# Editing a nanobody against a Dactylosporangium protein

The starting design is a 126-residue nanobody against a DNA polymerase ligase N-terminal domain-containing protein from Dactylosporangium. Its CDR2 lies against a target helix and reaches toward the acidic N-terminus, CDR1 touches the same helix, and CDR3 runs along neighbouring loops and strands. Every judgement of binding here comes from a predicted structure, so structures and outcomes alike are computed, not measured.

Target: MDDQGRATFVLHEHAKPRHHFDLRLEEDGVLRSWAVPRGLPDDPRHNRLAVAVPDHDLEHLTYTDADKSIADIGWWQEVDRNDKRIVFTLHGRGAPRTYALIRTDSDWLLHLMKA

Starting design: QVQLVESGGGLVQAGGSLRLSCAVSGRTFRNFIVGWFRQAPGKEREFVAGILLRYGIPYVADSAKGRFTISRDNAKNSVYLQMDSLKPEDTALYYCAAVNMFTVRNTLKEESYDYWGQGTQVTVSS

Predicted starting complex, target first:
């Protein structure tokens, strides 16, 4: 688990008010953040909703409480980006996986890329 | 292989201050979360404060906010707990603990921490 100054990510898991997840990517000294109510997709055929939320301070990277825990954490690497999408690889606790966040009219879609 | 050694405990009057130190040995210092826990007689060990060493990001339990400050000194591989406005209810054995940030699930839970010091006693008299 060598991070050599690489940008970090965290997937927070919240029990309340309703079970959900937040994906946070460290960039430019902040955590770019999306609520991902059903968590990260595990099937390339089925996208998940992602709701952009305000950037969070780095204080949130490892913050937990009675209702918030760390479901996954590690480092991330940008693969590609334009004004509609961000493609990135997460190096968490399991095997690395590549995702795309794709902007739609109102929200984002989170897609698991094929290996 | 992380070893933790606390120091700085002692006897202090209510309203006074103490600074606890935790010397951290090991090669992955920056990837660790160091937490301070305390245990009063007959009570469960409870989280007091923690710091993510990679960024120096502190977190302080509600019971200690405004009174306790956690910090790091990279040159000395040390973490400090500055305790001000001490109250008799702060009397406890204080432990530093550490866990790799990439393995932690809940930083408030003692079960998440893999490495523990021996503790340093803080006694606050009326």
């Amino acid at each position: 688990m060598d991070d050599q100054g690489r940008a970090t990510f965290v997937l927070h898991e919240h029990a309340k008010p309703r079970h959900h997840f937040d994906l946070r990517l460290e960039e430019d000294g902040v955590l770019r953040s999306w609520a991902v109510p059903r968590g990260l997709p595990d099937d390339p055929r089925h996208n998940r909703l992602a709701v952009a939320v305000p950037d969070h301070d780095l204080e949130h990277l490892t913050y937990t409480d009675a209702d918030k825990s760390i479901a996954d954490i590690g480092w991330w690497q940008e693969v590609d980006r334009n004004d509609k999408r961000i493609v990135f690889t997460l190096h968490g606790r399991g095997a690395p996986r590549t995702y795309a966040l794709i902007r739609t009219d109102s929200d984002w879609l989170l897609h698991l890329m094929k290996a | 292989q992380v070893q933790l050694v606390e120091s700085g405990g002692g006897l202090v009057q209510a309203g006074g201050s103490l600074r606890l130190s935790c010397a951290v040995s090991g090669r992955t210092f920056r990837n660790f979360i160091v937490g301070w826990f305390r245990q009063a007689p007959g009570k469960e060990r409870e989280f007091v404060a923690g710091i993510l060493l990679r960024y120096g990001i502190p977190y302080v339990a509600d019971s200690a906010k405004g009174r306790f400050t956690i910090s790091r000194d990279n040159a000395k591989n040390s973490v400090y707990l500055q305790m001000d406005s001490l109250k008799p209810e702060d009397t406890a054995l204080y432990y530093c603990a550490a866990v790799n940030m990439f393995t932690v699930r809940n930083t408030l839970k003692e079960e998440s921490y893999d490495y523990w010091g021996q503790g340093t006693q803080v006694t606050v008299s009326s």

Numbering is sequential along each chain, with no antibody scheme. Residues are the binder's unless marked as the target's.

## CDR2, the helix and the adjoining loop

In the Y55W+N100K variant, predicted recognition of the target is poorer. Y55 in CDR2 hydrogen-bonds to target E26 and leans on target L58 and L61, whereas tryptophan turns to target M1, D2 and T8. In CDR3, position 100 loses only a faint touch on target M1. Giving up the tyrosine's contacts may be the cost, but neither edit is isolated.

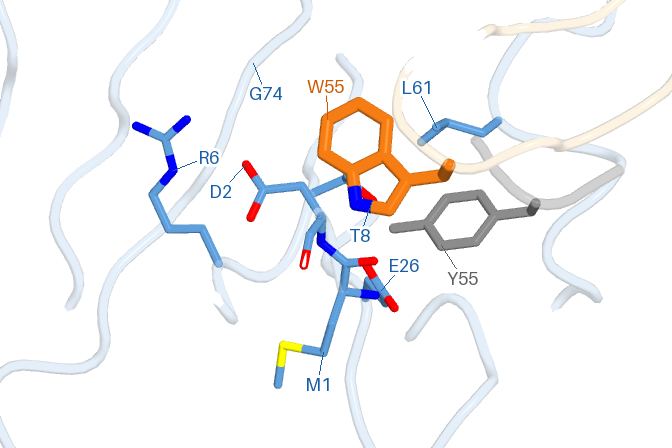
Y55W, with the old side chain gray, the new one orange and target residues, including M1, D2, T8 and E26, blue. Only one of the repeated predictions is pictured each time, with dashes for its possible hydrogen bonds; the text counts only contacts that most of the models share.

Against the target, the V104T+L108I form is predicted to perform on a par with the starting design, which stays. In CDR3, position 104 bonds to target R93 through its own backbone, which threonine can do as well as valine. Isoleucine keeps leucine's contact with target D65.

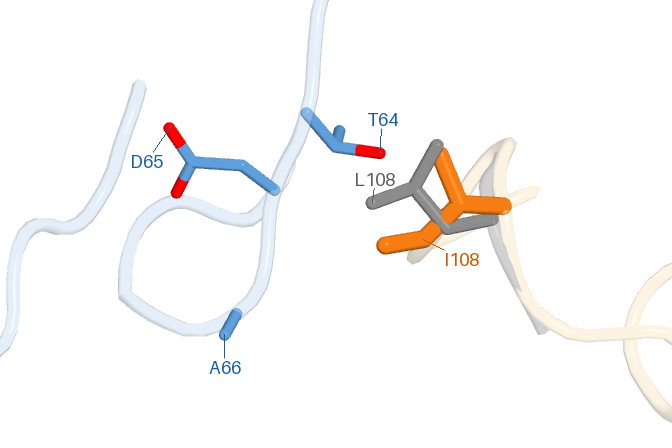
L108I beside target T64, D65 and A66.

Y59L+L108S makes the nanobody bind worse in the prediction. Leucine at CDR2 position 59 still meets target Y63, but without an aromatic ring. Serine gives up target D65 and only grazes target T64. Either smaller side chain could be responsible.

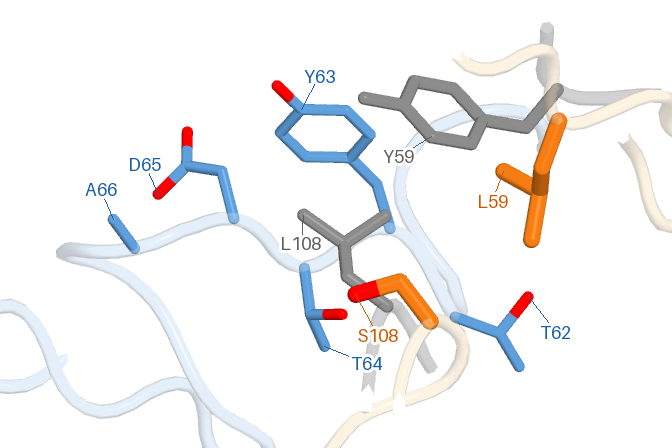
Y59L+L108S with target T62, Y63, T64 and D65.

Relative to the starting design, L52M seems to disfavor the modelled complex. L52 in CDR2 rests against target T62. The longer methionine also reaches target L61, while Y55 loses its contact with target L58. My guess is that it disturbs the neighbouring fit along the helix.

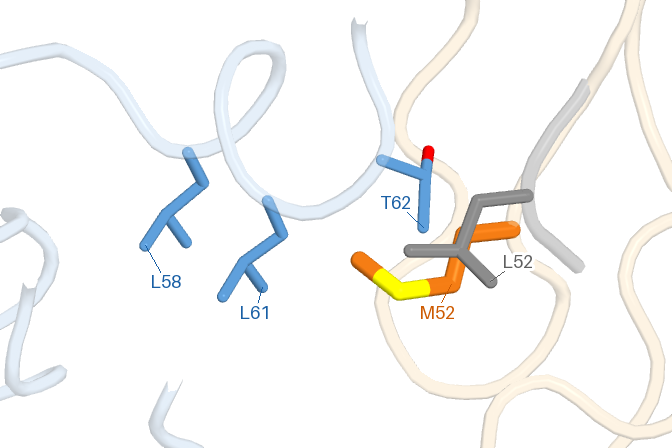
L52M against target L58, L61 and T62.

Carrying N31I+R54Y, the nanobody is predicted to be a far weaker binder than the starting design. R54 in CDR2 forms a salt bridge with target D3 and bonds to the backbone of target R6. Tyrosine drops the charge and moves to target M1 and D2, while CDR1 position 31 loses a light touch on target D3. Both edits remove polar partners for an acidic stretch, so either may contribute.

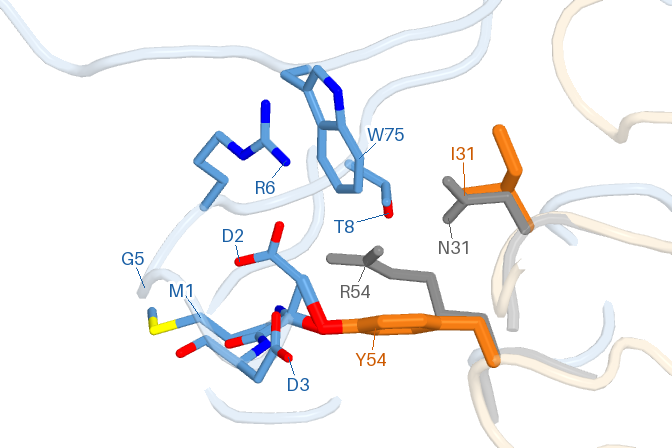
N31I+R54Y near target M1, D2, D3 and R6.

In the R30L+Y59L variant, computed recognition is poorer. R30 in CDR1 only brushes target G5, and its replacement finds no lasting partner. L59 again keeps contact with target Y63. Its presence in another losing pair casts suspicion on it, without proving the case.

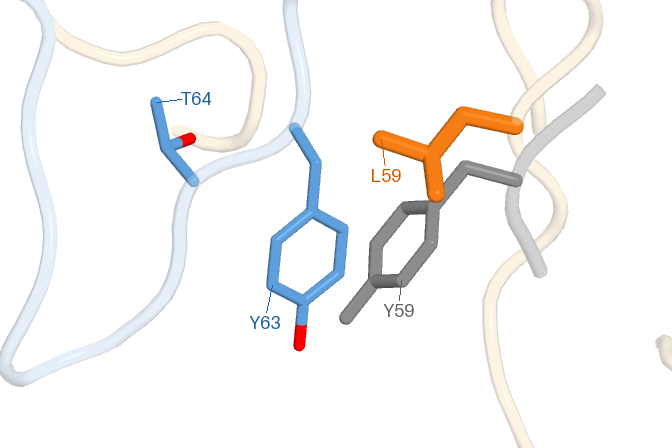
Y59L beside target Y63 and T64.

The L108M form is expected to perform on a par with the starting design, which remains the best design so far. Leucine's contact with target D65 fades to glancing touches on target T64 and D65, while N31 and R54 gain hydrogen bonds at the target's N-terminus. Close packing at 108 looks dispensable.

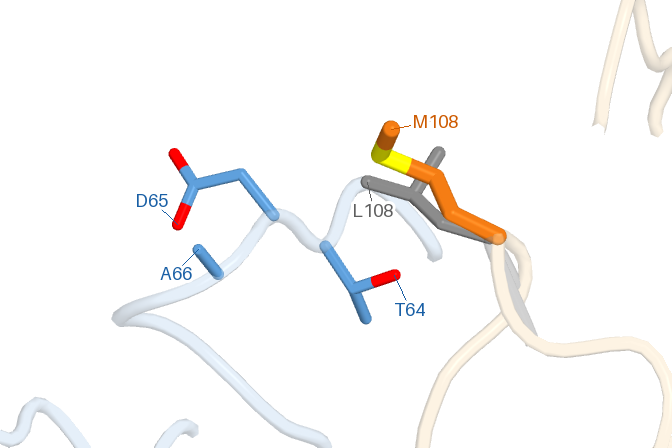
L108M near target T64, D65 and A66.

## The target's N-terminus and E26

I33F+Y55N makes the nanobody bind better in the prediction, and both edits are carried forward. Phenylalanine in CDR1 keeps isoleucine's contact with target T62, while asparagine leaves target E26 and the helix for target D2. The pose shifts, giving salt bridges from R30 to target D3 and from R54 to target D2. These may outweigh the contacts lost with target E59, T64 and I73.

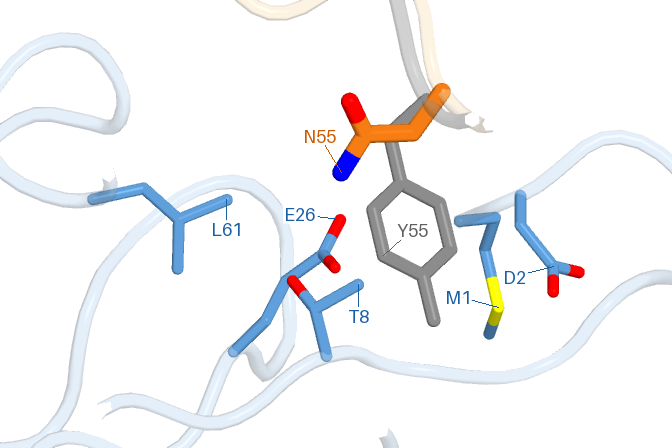
Y55N, with the old binder laid onto the new pose, near target D2, E26 and L61.

Relative to the best design so far, P58Q+Y59G seems to strongly disfavor the computed complex. Beforehand, P58 in CDR2 skims target E59, and Y59 lies against target E59 and Y63. The variant cannot be placed reliably, so its contacts are unknown. Removing a rigid proline and trading a ring for glycine could loosen this segment.

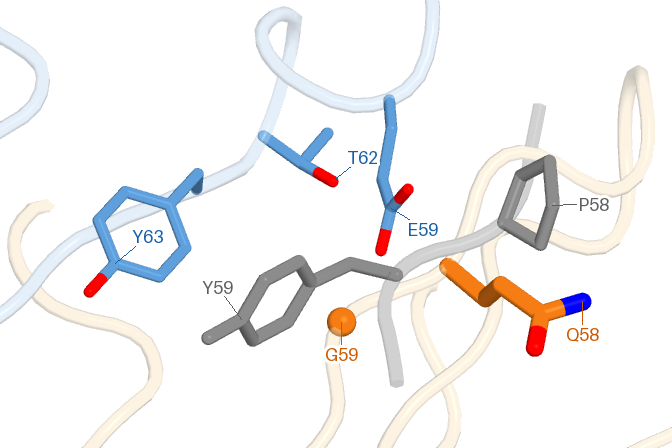
P58Q+Y59G with target E59, T62 and Y63.

Carrying N55Y, the nanobody is expected to be a far weaker binder than the best design so far. Tyrosine recovers target E26, L58 and L61, but the new salt bridges of R30 and R54 disappear, and F33 leaves target T62. This reversal isolates position 55: with F33 present, asparagine is preferred, perhaps because the bulky ring does not fit the shifted pose.

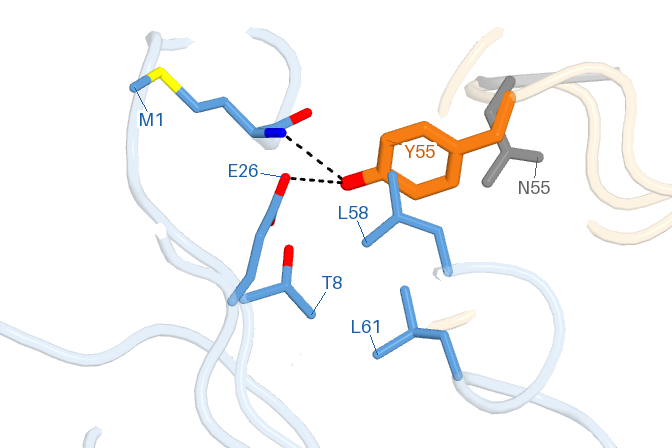
N55Y, with the old binder laid onto the new pose, near target M1, E26, L58 and L61.

In the N55R variant, predicted recognition is better, and this becomes the best design so far. Where asparagine only rested against target D2, arginine forms a salt bridge with target E26, lies along target G5 and R6, and bonds to that glycine's backbone. Its reach and positive charge plausibly more than repay the loss of R54's bridge to target D2.

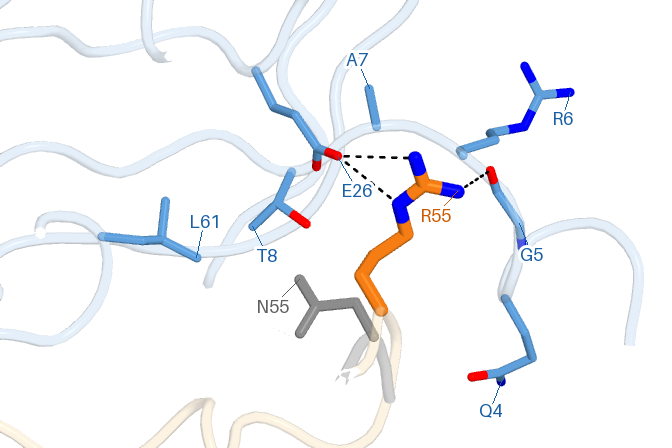
N55R among target G5, R6, T8 and E26.

The R54K+R55H form is predicted to perform far worse than the best design so far. The arginines it replaces pair with target D3 and E26, and no dependable pose emerges without them. Lysine keeps the charge with fewer hydrogen-bonding options, while histidine is shorter and mostly neutral. Either could weaken the hold on these acids.

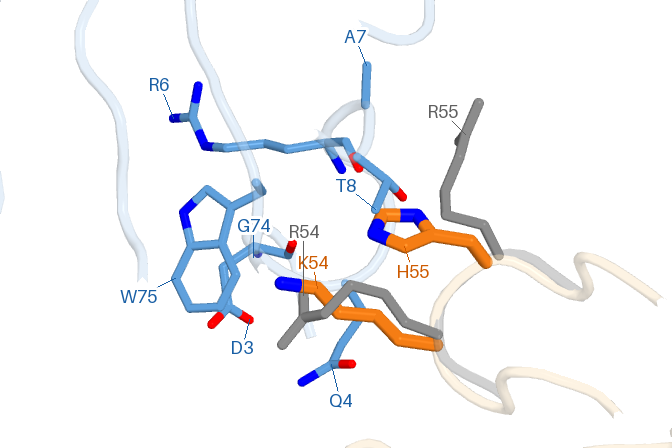
R54K+R55H, laid onto the earlier design's pose, near target D3, Q4, R6 and W75.

## CDR3, the strands and the helix face

F102L makes no appreciable difference to predicted binding and is not adopted here. F102 in CDR3 sits against target W75, G92 and R93, whereas leucine meets target I73 and R93. The hydrogen bond from the binder's backbone to target R93 survives, which suggests the ring is optional.

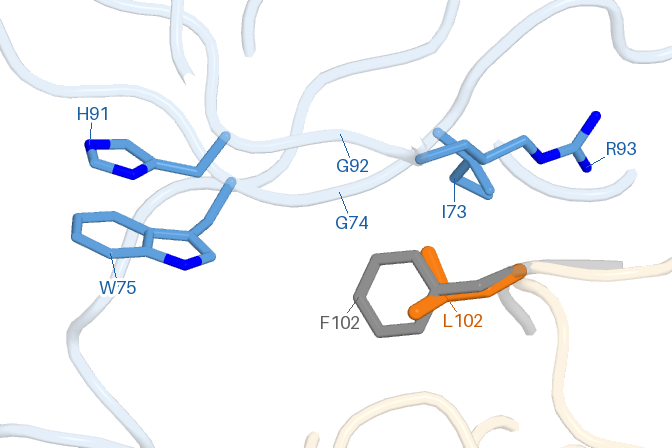
F102L beside target I73, W75, G92 and R93.

Relative to the best design so far, Y59R seems to disfavor complex formation in the model. Both side chains touch target Y63, so the contacts alone do not explain it. Every replacement of Y59 has appeared in a losing variant, and I infer that an aromatic ring suits this spot.

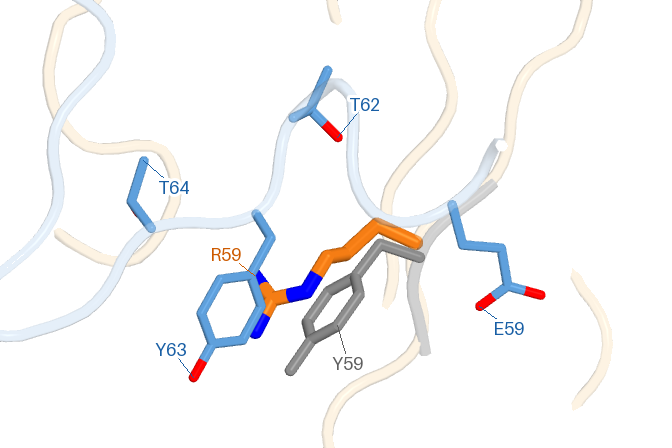
Y59R near target E59, T62 and Y63.

Carrying R54F+L108T, the nanobody is predicted to bind much like the best design so far, and neither edit is kept. Phenylalanine gives up the salt bridge to target D3 but settles against target R6, T8 and W75, so packing may substitute for charge. Position 108 grazes target T64 either way.

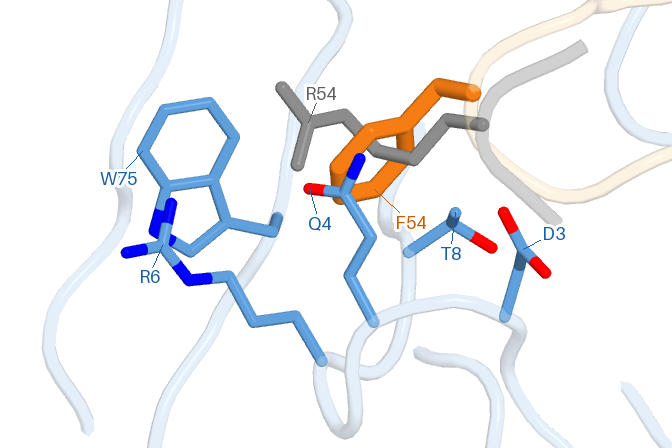
R54F among target D3, R6, T8 and W75.

In the P58N+F102W variant, modelled recognition is far poorer. Position 58 stays in marginal contact with target E59. Tryptophan keeps the backbone bond to target R93 but moves from target W75 and G92 to target I73 and G74. Excess bulk and the loss of proline's rigidity are both possible causes.

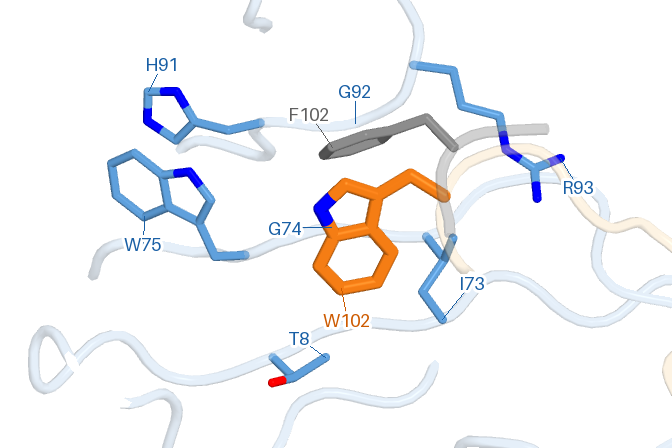
F102W beside target I73, G74, W75 and R93.

The R30K+F33G form is computed to perform far worse than the best design so far. Lysine loosens position 30's contact with target Q4, and glycine leaves no side chain to meet target T62. Y59 and M101 pick up that threonine without rescuing the design. Removing the ring is the more drastic chemistry, though it is not tested alone.

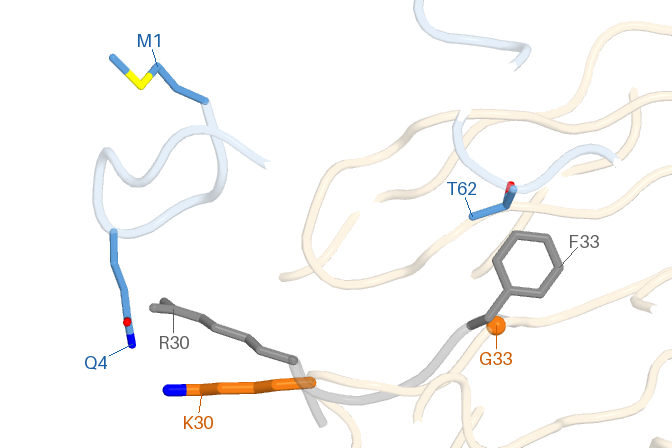
R30K+F33G with target M1, Q4 and T62.

F102L+N106H makes the nanobody bind better in the prediction, and both edits are kept. L102 retains the backbone bond to target R93. In CDR3, N106 only skims target T64, D65, K68 and S69, whereas histidine rests against target S69. Since F102L alone was neutral, the gain points to histidine's fit against this strand, at least alongside L102.

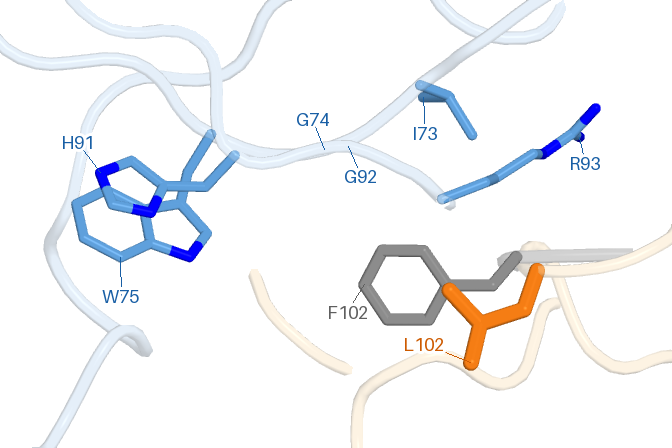
F102L near target I73, W75 and R93.

## The whole interface

The best design overall is I33F+Y55R+F102L+N106H. It is predicted to bind far better than the start, and its interface is modelled with confidence.

Final design: QVQLVESGGGLVQAGGSLRLSCAVSGRTFRNFFVGWFRQAPGKEREFVAGILLRRGIPYVADSAKGRFTISRDNAKNSVYLQMDSLKPEDTALYYCAAVNMLTVRHTLKEESYDYWGQGTQVTVSS

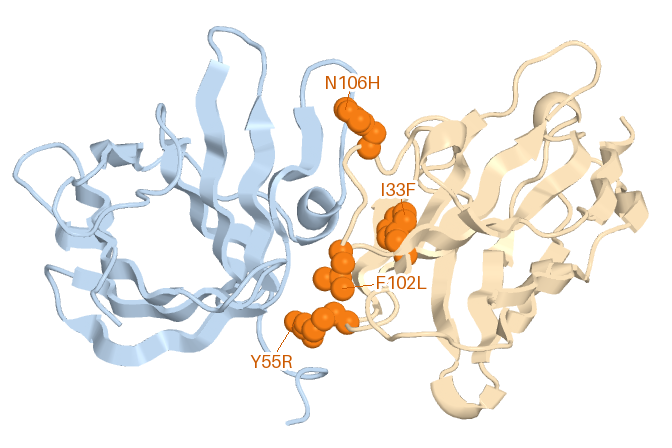
The final complex, with the target pale blue, the binder pale orange and the side chains that differ from the start as orange spheres.

The predictions favor positive side chains facing the target's acids, most clearly R55 at target E26, with R30 and R54 near target D3. Position 54 has some latitude, since phenylalanine was tolerated in a design carrying R55. Along the target helix, they favor a nonpolar and aromatic surface of F33, I57, P58 and Y59, especially the tyrosine against target Y63.

CDR3 holds on largely through its backbone, at target R93, I70 and T64. Its side chains add a salt bridge from R105 to target E13, a hydrogen bond from T107 to target T64, and the H106 ring against target S69. Leucine or phenylalanine serves at 102, and modest changes pass at 104 and 108.

The predictions argue against methionine at 52, arginine at 59, and tyrosine at 55 once F33 is present. On the weaker evidence of paired edits, they also discourage replacing P58, shrinking 33 or 59 to glycine, putting tryptophan at 55 or 102, and giving up the arginines at 54 and 55 together.